# Fitting a minibinder to a Flavobacterium DUF4488 protein

This site poses a problem of mixed chemistry. Greasy side chains on the target's strands lie beside polar and charged loops, so a binder must cover the former without depriving the latter of hydrogen bonds. The target is a DUF4488 domain-containing protein from Flavobacterium, and the binder is a helical minibinder of 78 residues.

Target sequence: MNFTKNIFIGILFLYITTMSSQTTTSYLETNIQQHIVNKYWSNEAGTTGKVVLYFGQNQLSTYINQKKFGSGNYYFTNISCNDSSSIFDNSKIGNSSSGNYIKTDRYCYLIEISTNLQQIRMKKSYDNKWQTFYLLNNPNLPN

Starting binder: MDEEAKILIEFLEKYSEIIKPKKVSPFDVIMKVNNKEQLKLFVKLIEIVQKMAKKDPEVKEKEDKYINTIFYIVYVLN

Predicted starting complex, target first:
């Protein structure tokens, strides 16, 4: 690899880096699952965005540029989790607890829904930035 | 000829053979990208691989490996 290629790769790595640390623990009584599952959530309001999430009953699917890149097992839980050391409990797939956390293979995320039910936001408990997704009606996306 | 695309594919081939990246969840990667500029770059890299896969059967054969390598790089850097 010549110098030009190395410099280009190095610039890409520099642009990716950032850090933030915040720990928040909260319990909310919530019935949010019914408003989130079986629906598509776009990273752009009012359109099919570059990223779309589909929360199935058992699996969370991720679309990038309208292509499905994978589905992963997940569940809702009321148990706070704060880093990648949390253990994924396979017995909870399809047996979600009421709560405002979702657990994936490696991480736990806080999840909230707006009062008009049109947007959700998620973050890791130690992160200080929410990522927001908007309800997407009737998208033309492959199963 | 898109020289940036060739450089990216060459890098992804070499990196994947040396580091042998583990499979990572696309959702967990998306959630680790913590700003809009990083997301744009991430999506751009995937688009480049997808476009090259449409033109070049060798890239198409390895498309999943290259895309997972992009996911892995973003995952370990954040």
């Amino acid at each position: 690899m010549n110098f030009t290629k190395n410099i280009f790769i190095g610039i890409l790595f520099l642009y990716i880096t950032t850090m933030s640390s915040q720990t928040t623990t909260s319990y909310l009584e919530t019935n949010i699952q019914q408003h989130i599952v079986n629906k598509y959530w776009s990273n752009e309001a009012g359109t099919t965005g570059k990223v779309v999430l589909y929360f199935g009953q058992n699996q969370l699917s991720t679309y990038i540029n309208q292509k499905k890149f994978g589905s992963g097992n997940y569940y809702f839980t009321n148990i706070s989790c704060n880093d990648s050391s949390s253990i994924f409990d396979n017995s909870k797939i399809g047996n979600s607890s009421s709560g405002n956390y979702i657990k994936t293979d490696r991480y736990c995320y806080l999840i909230e829904i707006s009062t008009n039910l049109q947007q959700i936001r998620m973050k890791k408990s130690y992160d200080n930035k929410w990522q927001t997704f908007y309800l997407l009606n009737n998208p033309n996306l492959p199963n | 000829m898109d020289e940036e695309a060739k450089i990216l594919i060459e890098f992804l081939e070499k990196y994947s053979e040396i580091i042998k990246p583990k499979k990572v969840s696309p959702f967990d990667v998306i959630m680790k990208v913590n700003n809009k500029e990083q997301l744009k770059l991430f999506v751009k890299l995937i688009e480049i691989v997808q476009k090259m896969a449409k033109k070049d059967p060798e890239v198409k054969e390895k498309e999943d490996k290259y895309i997972n390598t992009i996911f892995y790089i973003v995952y370990v850097l954040n």

Every structure and binding outcome here is computed from modelled complexes, not measured. Each variant is built on the running best and compared with it.

## I to Q at position 30, K to Q at position 32

Problem: What happens to binding with glutamine at both positions?

Solution: It likely goes down, so both changes are dropped. In helix 2, I30 packs against target V51 and I64, and its backbone hydrogen-bonds to target Q131; Q30 keeps only V51. Q32 gains a hydrogen bond to target Y107, which K32 only grazes. A polar amide on a greasy patch is a plausible cost, though neither change is tested alone.

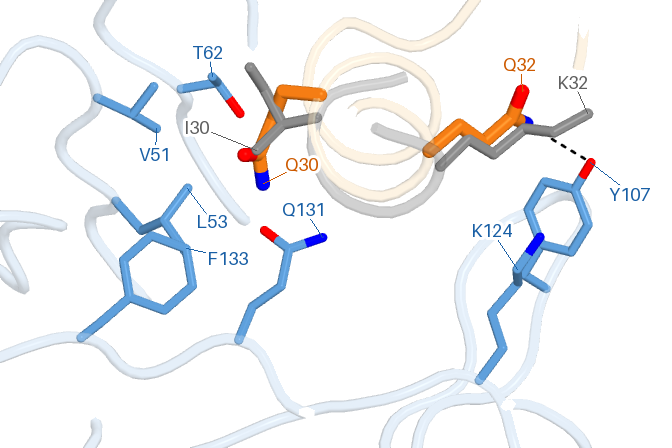
Binder positions 30 and 32 as glutamine near target V51 and Y107, with old side chains gray, new ones orange and target residues blue. The close-ups each come from a single predicted structure, whose polar contacts are dashed; a bond that most other predictions lack is treated as absent in the text.

## L to I at position 41, L to A at position 45

Problem: Does this pair improve or worsen predicted binding?

Solution: Neither; it looks neutral and is not kept. In helix 3, position 41 trades packing on target L12 for F13 and I16, while position 45 hardly reaches the target either way. One hydrophobic contact seems to substitute for another.

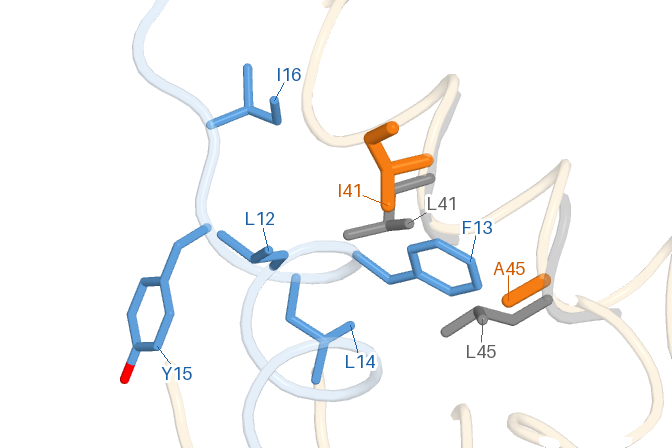
Binder L41 to I and L45 to A beside target L12, F13 and I16.

## K to M at position 32

Problem: The budget covers only predicted improvements. Does this methionine qualify?

Solution: It doesn't; modelled binding is flat. M32 packs on target Y107, which lysine merely brushes, but binder I30 loses its backbone bond to target Q131. Gains and losses may cancel, and K32 stays.

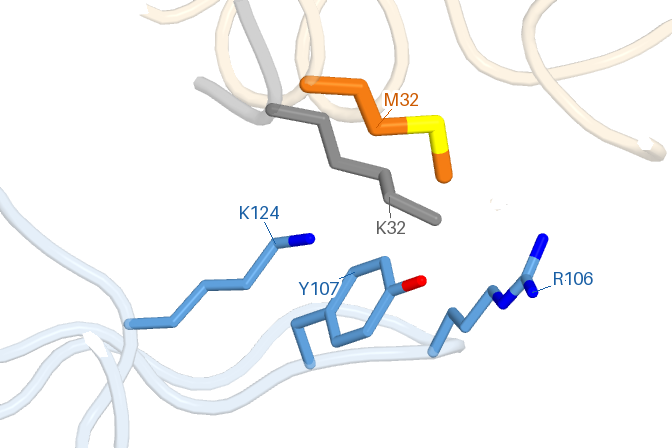
Binder K32 to M near target R106, Y107 and K124.

## N to K at position 34

Problem: Is lysine here a good idea or a bad one?

Solution: A good idea: predicted affinity rises, and this variant becomes the running best. N34, in the loop after helix 2, rests against target T18, whereas K34 makes a backbone hydrogen bond with target K129. Two lysines cannot form a salt bridge, so the benefit may come from how the loop sits.

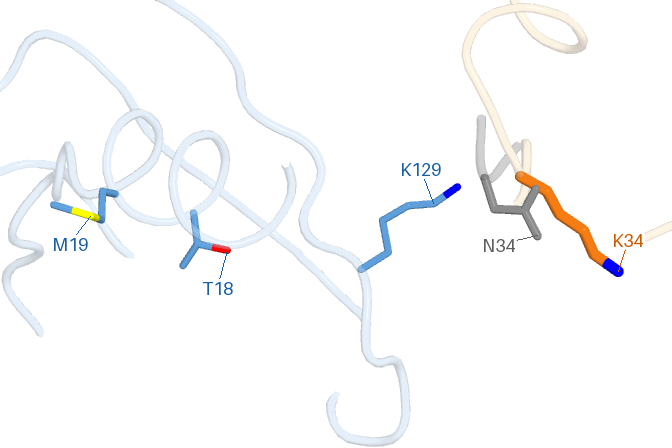
Binder N34 to K with target T18, M19 and K129.

## I to V at position 67, Y to F at position 75

Problem: Can we order this pair without expecting to lose binding?

Solution: Yes, predicted binding holds steady, though the pair is not adopted. In helix 4, V67 still touches target F69. F75 gives up tyrosine's hydrogen bonds to target R106 and Y107 but packs against both, suggesting that the hydroxyl is dispensable.

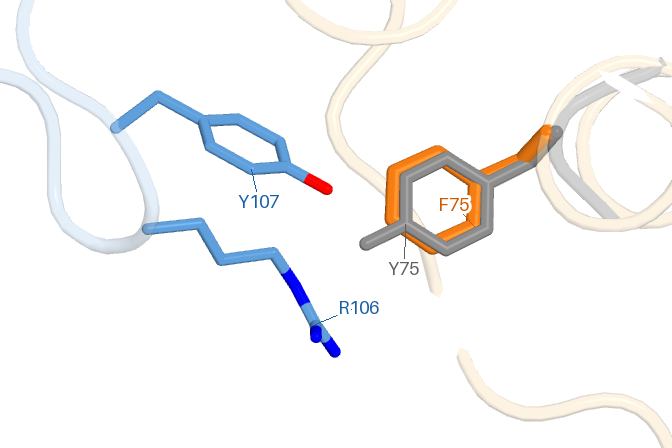
Binder Y75 to F beside target R106 and Y107, with the old binder overlaid on the new pose.

## I to V at position 46, F to L at position 71

Problem: What happens to binding with these two smaller side chains?

Solution: It likely falls sharply, and the variant is discarded. I46 in helix 3 and F71 in helix 4 each cover target I64 and F69; their replacements reach only F69. Uncovering I64 may be the cost, but this pair cannot show which change is responsible.

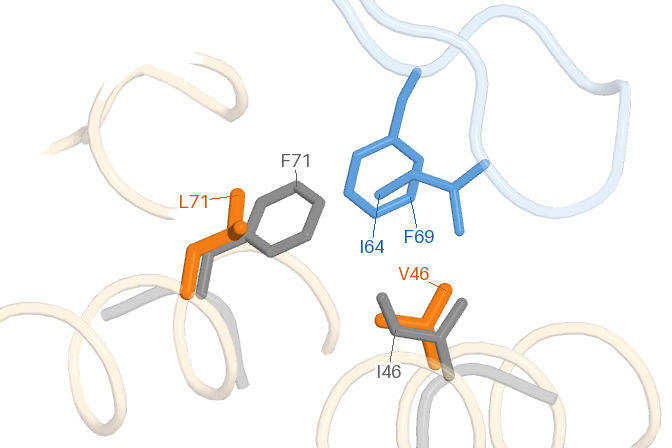
Binder I46 to V and F71 to L over target I64 and F69.

## F to V at position 71, Y to T at position 75

Problem: Do these changes improve or worsen predicted binding?

Solution: They worsen it greatly and are left behind. V71 keeps target F69 but loses I64. T75 scarcely reaches target R106 and gives up Y107, while binder F27 loses its backbone bond to target T62. Short, branched side chains probably cannot span what the rings cover. Both variants that shrink F71 fare badly, though each carries a second change.

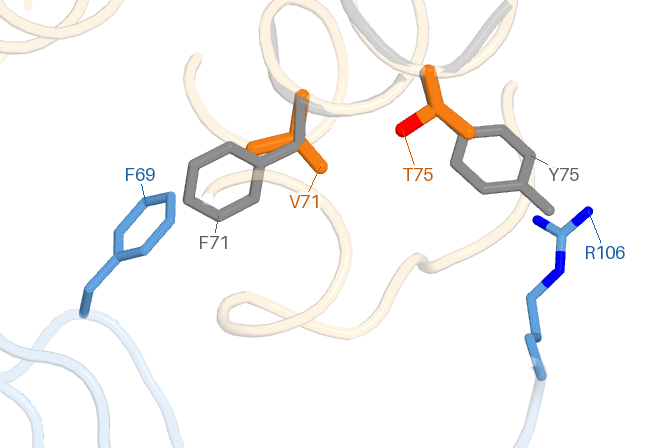
Binder F71 to V and Y75 to T near target F69 and R106, with the old binder overlaid.

## N to T at position 35, I to F at position 46

Problem: Does this pair earn a place in a budget reserved for predicted gains?

Solution: It doesn't; modelled binding goes down. Loop position 35 only skims the target before and after, and F46 touches target I64 and F69 just as isoleucine does. The contacts do not explain the loss, although the larger ring could crowd its neighbours.

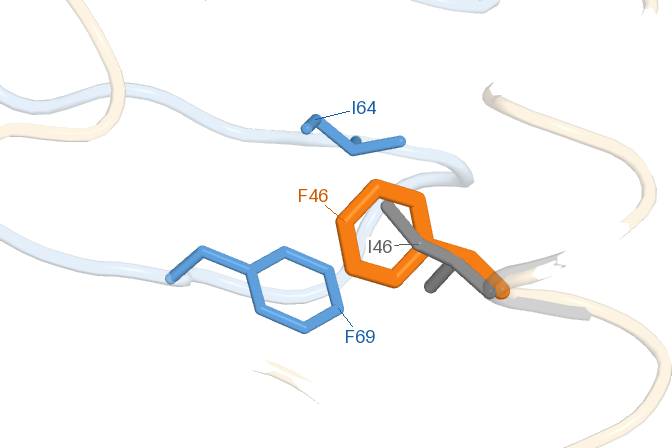
Binder I46 to F against target I64 and F69, with the old binder overlaid.

## M to W at position 31

Problem: Tryptophan here: good idea or bad?

Solution: A bad idea; predicted binding drops steeply, and M31 stays. From helix 2, this methionine nestles against target Y109, M122 and Q131, with a backbone hydrogen bond to Q131. The variant yields no reliable bound structure, so its contacts are unknown. A rigid indole is probably too large for space that a flexible chain fills.

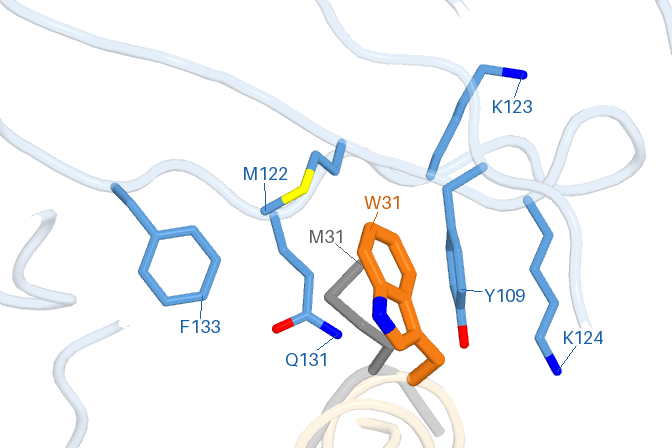
Binder M31 to W, placed on the earlier design's pose, among target Y109, M122, Q131 and F133.

## E to K at position 63

Problem: Can we order this charge reversal without worrying about binding?

Solution: Yes, modelled binding should hold steady. Neither side chain at this helix 4 position makes a lasting target contact, which probably explains the indifference. The running best keeps E63.

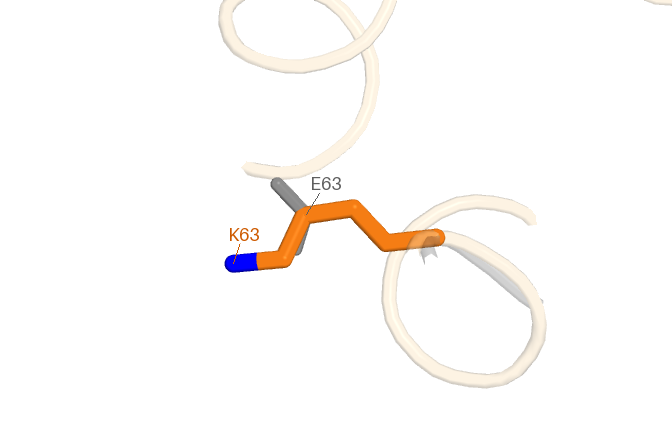
Binder E63 to K with the old binder overlaid and no target residue close enough to draw.

## P to S at position 26

Problem: What happens to binding in the serine variant?

Solution: It likely goes down, so proline stays. P26 begins helix 2 and packs on target T62 and F69. Serine hydrogen-bonds to T62 but loses F69, and neighbouring binder F27 loses its backbone bond to T62. Proline's ring may supply both hydrophobic contact and a well-positioned backbone.

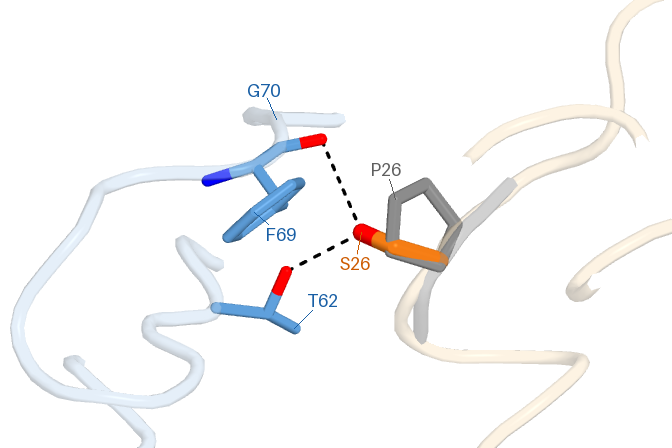
Binder P26 to S near target T62 and F69, with the old binder overlaid.

## F to W at position 27, L to F at position 39

Problem: Do these larger side chains improve or worsen predicted binding?

Solution: They worsen it severely and are rejected. F27, in helix 2, occupies a pocket of target L53, L60, I102, T104, Y109 and M122, while L39, in helix 3, leans on target V51. The variant cannot be placed on the target with confidence. Overfilling the pocket is plausible, but position 39 may contribute.

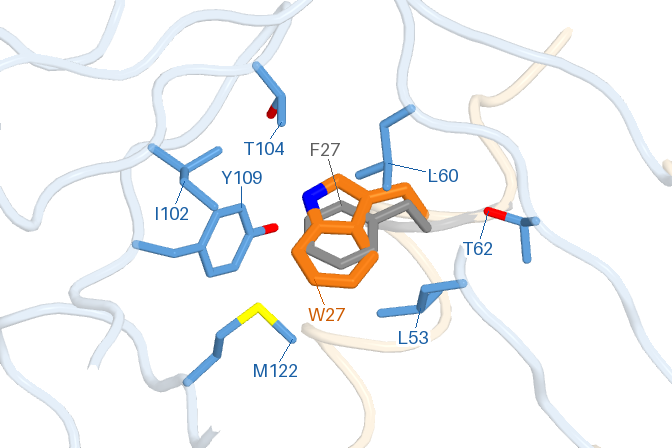
Binder F27 to W among target L53, L60, I102, Y109 and M122.

## F to Y at position 27, V to A at position 33

Problem: If only predicted improvements are funded, does this pair qualify?

Solution: It doesn't; modelled binding falls a long way, and no trustworthy arrangement emerges. Tyrosine would bring a hydroxyl into the mostly greasy pocket of binder F27, where it could lack room or a partner. Loop residue V33 only grazes target Q131, making position 27 the likelier, though unproven, cause.

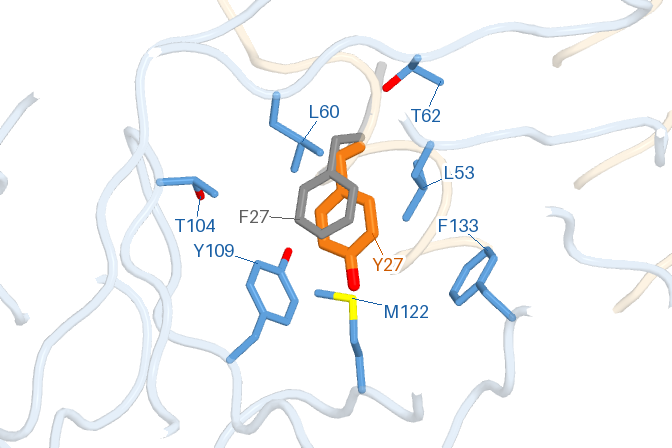
Binder F27 to Y near target L53, L60, Y109 and M122.

## M to F at position 31

Problem: Is phenylalanine here a good idea or a bad one?

Solution: A bad one; predicted binding drops, and methionine remains. F31 keeps the old packing partners and adds target F133, but loses the backbone bond to target Q131. Nearby, binder F27 lets go of target T62 and I102, and binder D28 loses its bond to target T104. The ring seems to disturb the seating of helix 2, consistent with tryptophan's greater penalty.

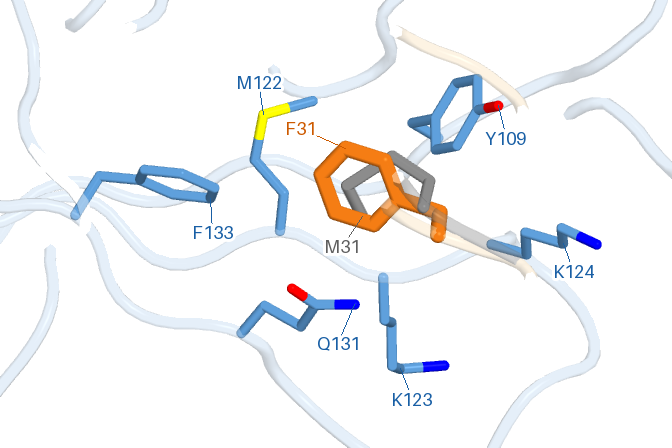
Binder M31 to F among target Y109, M122, Q131 and F133.

## N to D at position 35

Problem: Can we order this aspartate without expecting a loss?

Solution: Yes, predicted binding holds steady, but nothing is carried forward. An acid could in principle pair with target K129, yet D35, like asparagine, only brushes it. Opposite charges nearby do not guarantee a salt bridge.

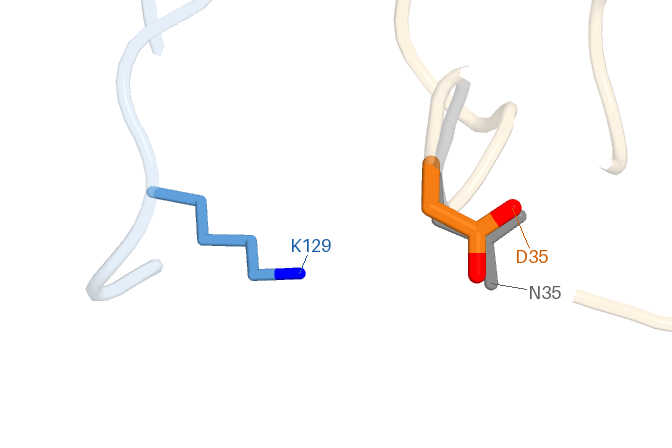
Binder N35 to D near target K129.

## F to I at position 27

Problem: What happens to binding with isoleucine here?

Solution: It likely goes down, and F27 stays. I27 reaches target L53 and L60 but loses the rest of the pocket and the backbone bond to target T62. The binder shifts, and its E47 loses a salt bridge with target K50. This isolated change suggests that the pocket needs the ring's size and shape as well as its greasiness.

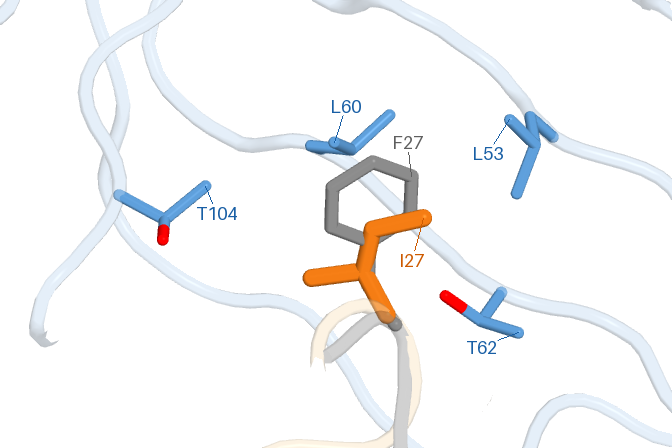
Binder F27 to I near target L53, L60, T62 and T104, with the old binder overlaid.

## D to E at position 28, L to M at position 39

Problem: Does this pair improve or worsen predicted binding?

Solution: It improves it, and both changes join K34 in the running best. In helix 2, E28 keeps aspartate's hydrogen bond to target T104 and packing on Y107, but exchanges the bond to Y109 for bonds to the backbone of D105 and R106. M39 only skims target V51, where leucine packs. Elsewhere, binder E63 gains a salt bridge with target K67, and binder E47 leaves target N65. Glutamate's longer reach toward the loop's backbone amides is a plausible explanation, though neither change is isolated.

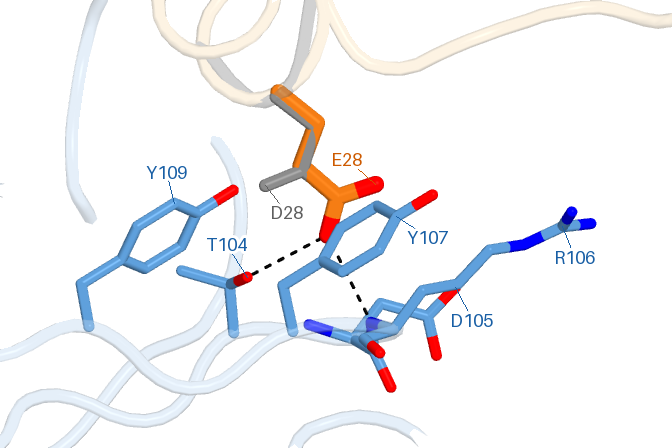
Binder D28 to E beside target T104, D105, R106, Y107 and Y109.

## S to N at position 25, I to V at position 46

Problem: With a budget only for predicted gains, does this pair qualify?

Solution: It does; modelled binding goes up, and both changes are kept. S25, just before helix 2, has no stable target contact, whereas N25 hydrogen-bonds to target D105. V46 retains target I64 and F69, and binder Q50 gains a bond to target N65, although binder Y75 loses its bond to target Y107. The new polar contacts may help, but credit cannot be divided. Valine is evidently tolerated here with F71 intact, which casts more suspicion on the earlier leucine at position 71.

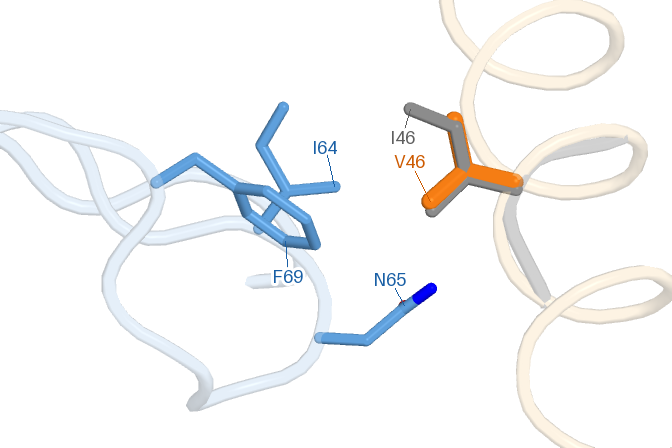
Binder I46 to V near target I64, N65 and F69, with the old binder overlaid.

## The overall best

The best design carries N25, E28, K34, M39 and V46. Its interface is modelled with confidence, and its predicted binding is far better than the starting binder's.

Final binder: MDEEAKILIEFLEKYSEIIKPKKVNPFEVIMKVKNKEQMKLFVKLVEIVQKMAKKDPEVKEKEDKYINTIFYIVYVLN

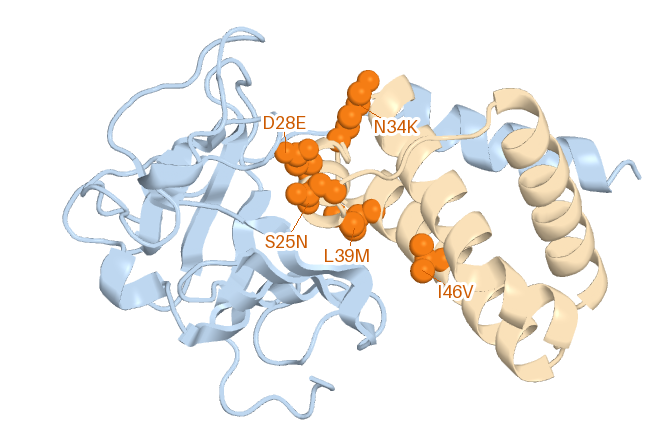
The final complex, with the target pale blue, the binder pale orange and changed side chains as orange spheres.

## What this target wants

The predictions favor an interface centred on binder helix 2: proline at position 26 against target T62 and F69, phenylalanine at 27 in the hydrophobic pocket, and flexible methionine at 31 against target Y109 and M122. Hydrophobic I30 over target V51 also appears useful. The patch formed by target I64 and F69 seems best served by binder F71 with a modest aliphatic side chain at 46, while an aromatic ring at 75 suits target Y107.

Around this core, the predictions favor lysine at binder position 34 and, with less certainty because each arrives in a pair, N25 and E28 for hydrogen bonding to the target's T104 to R106 loop. They disfavor aromatic rings at 31, replacing P26 or F27, and shrinking F71. A new contact seems worth little if it unseats helix 2 and breaks its backbone bonds to target T62 and Q131.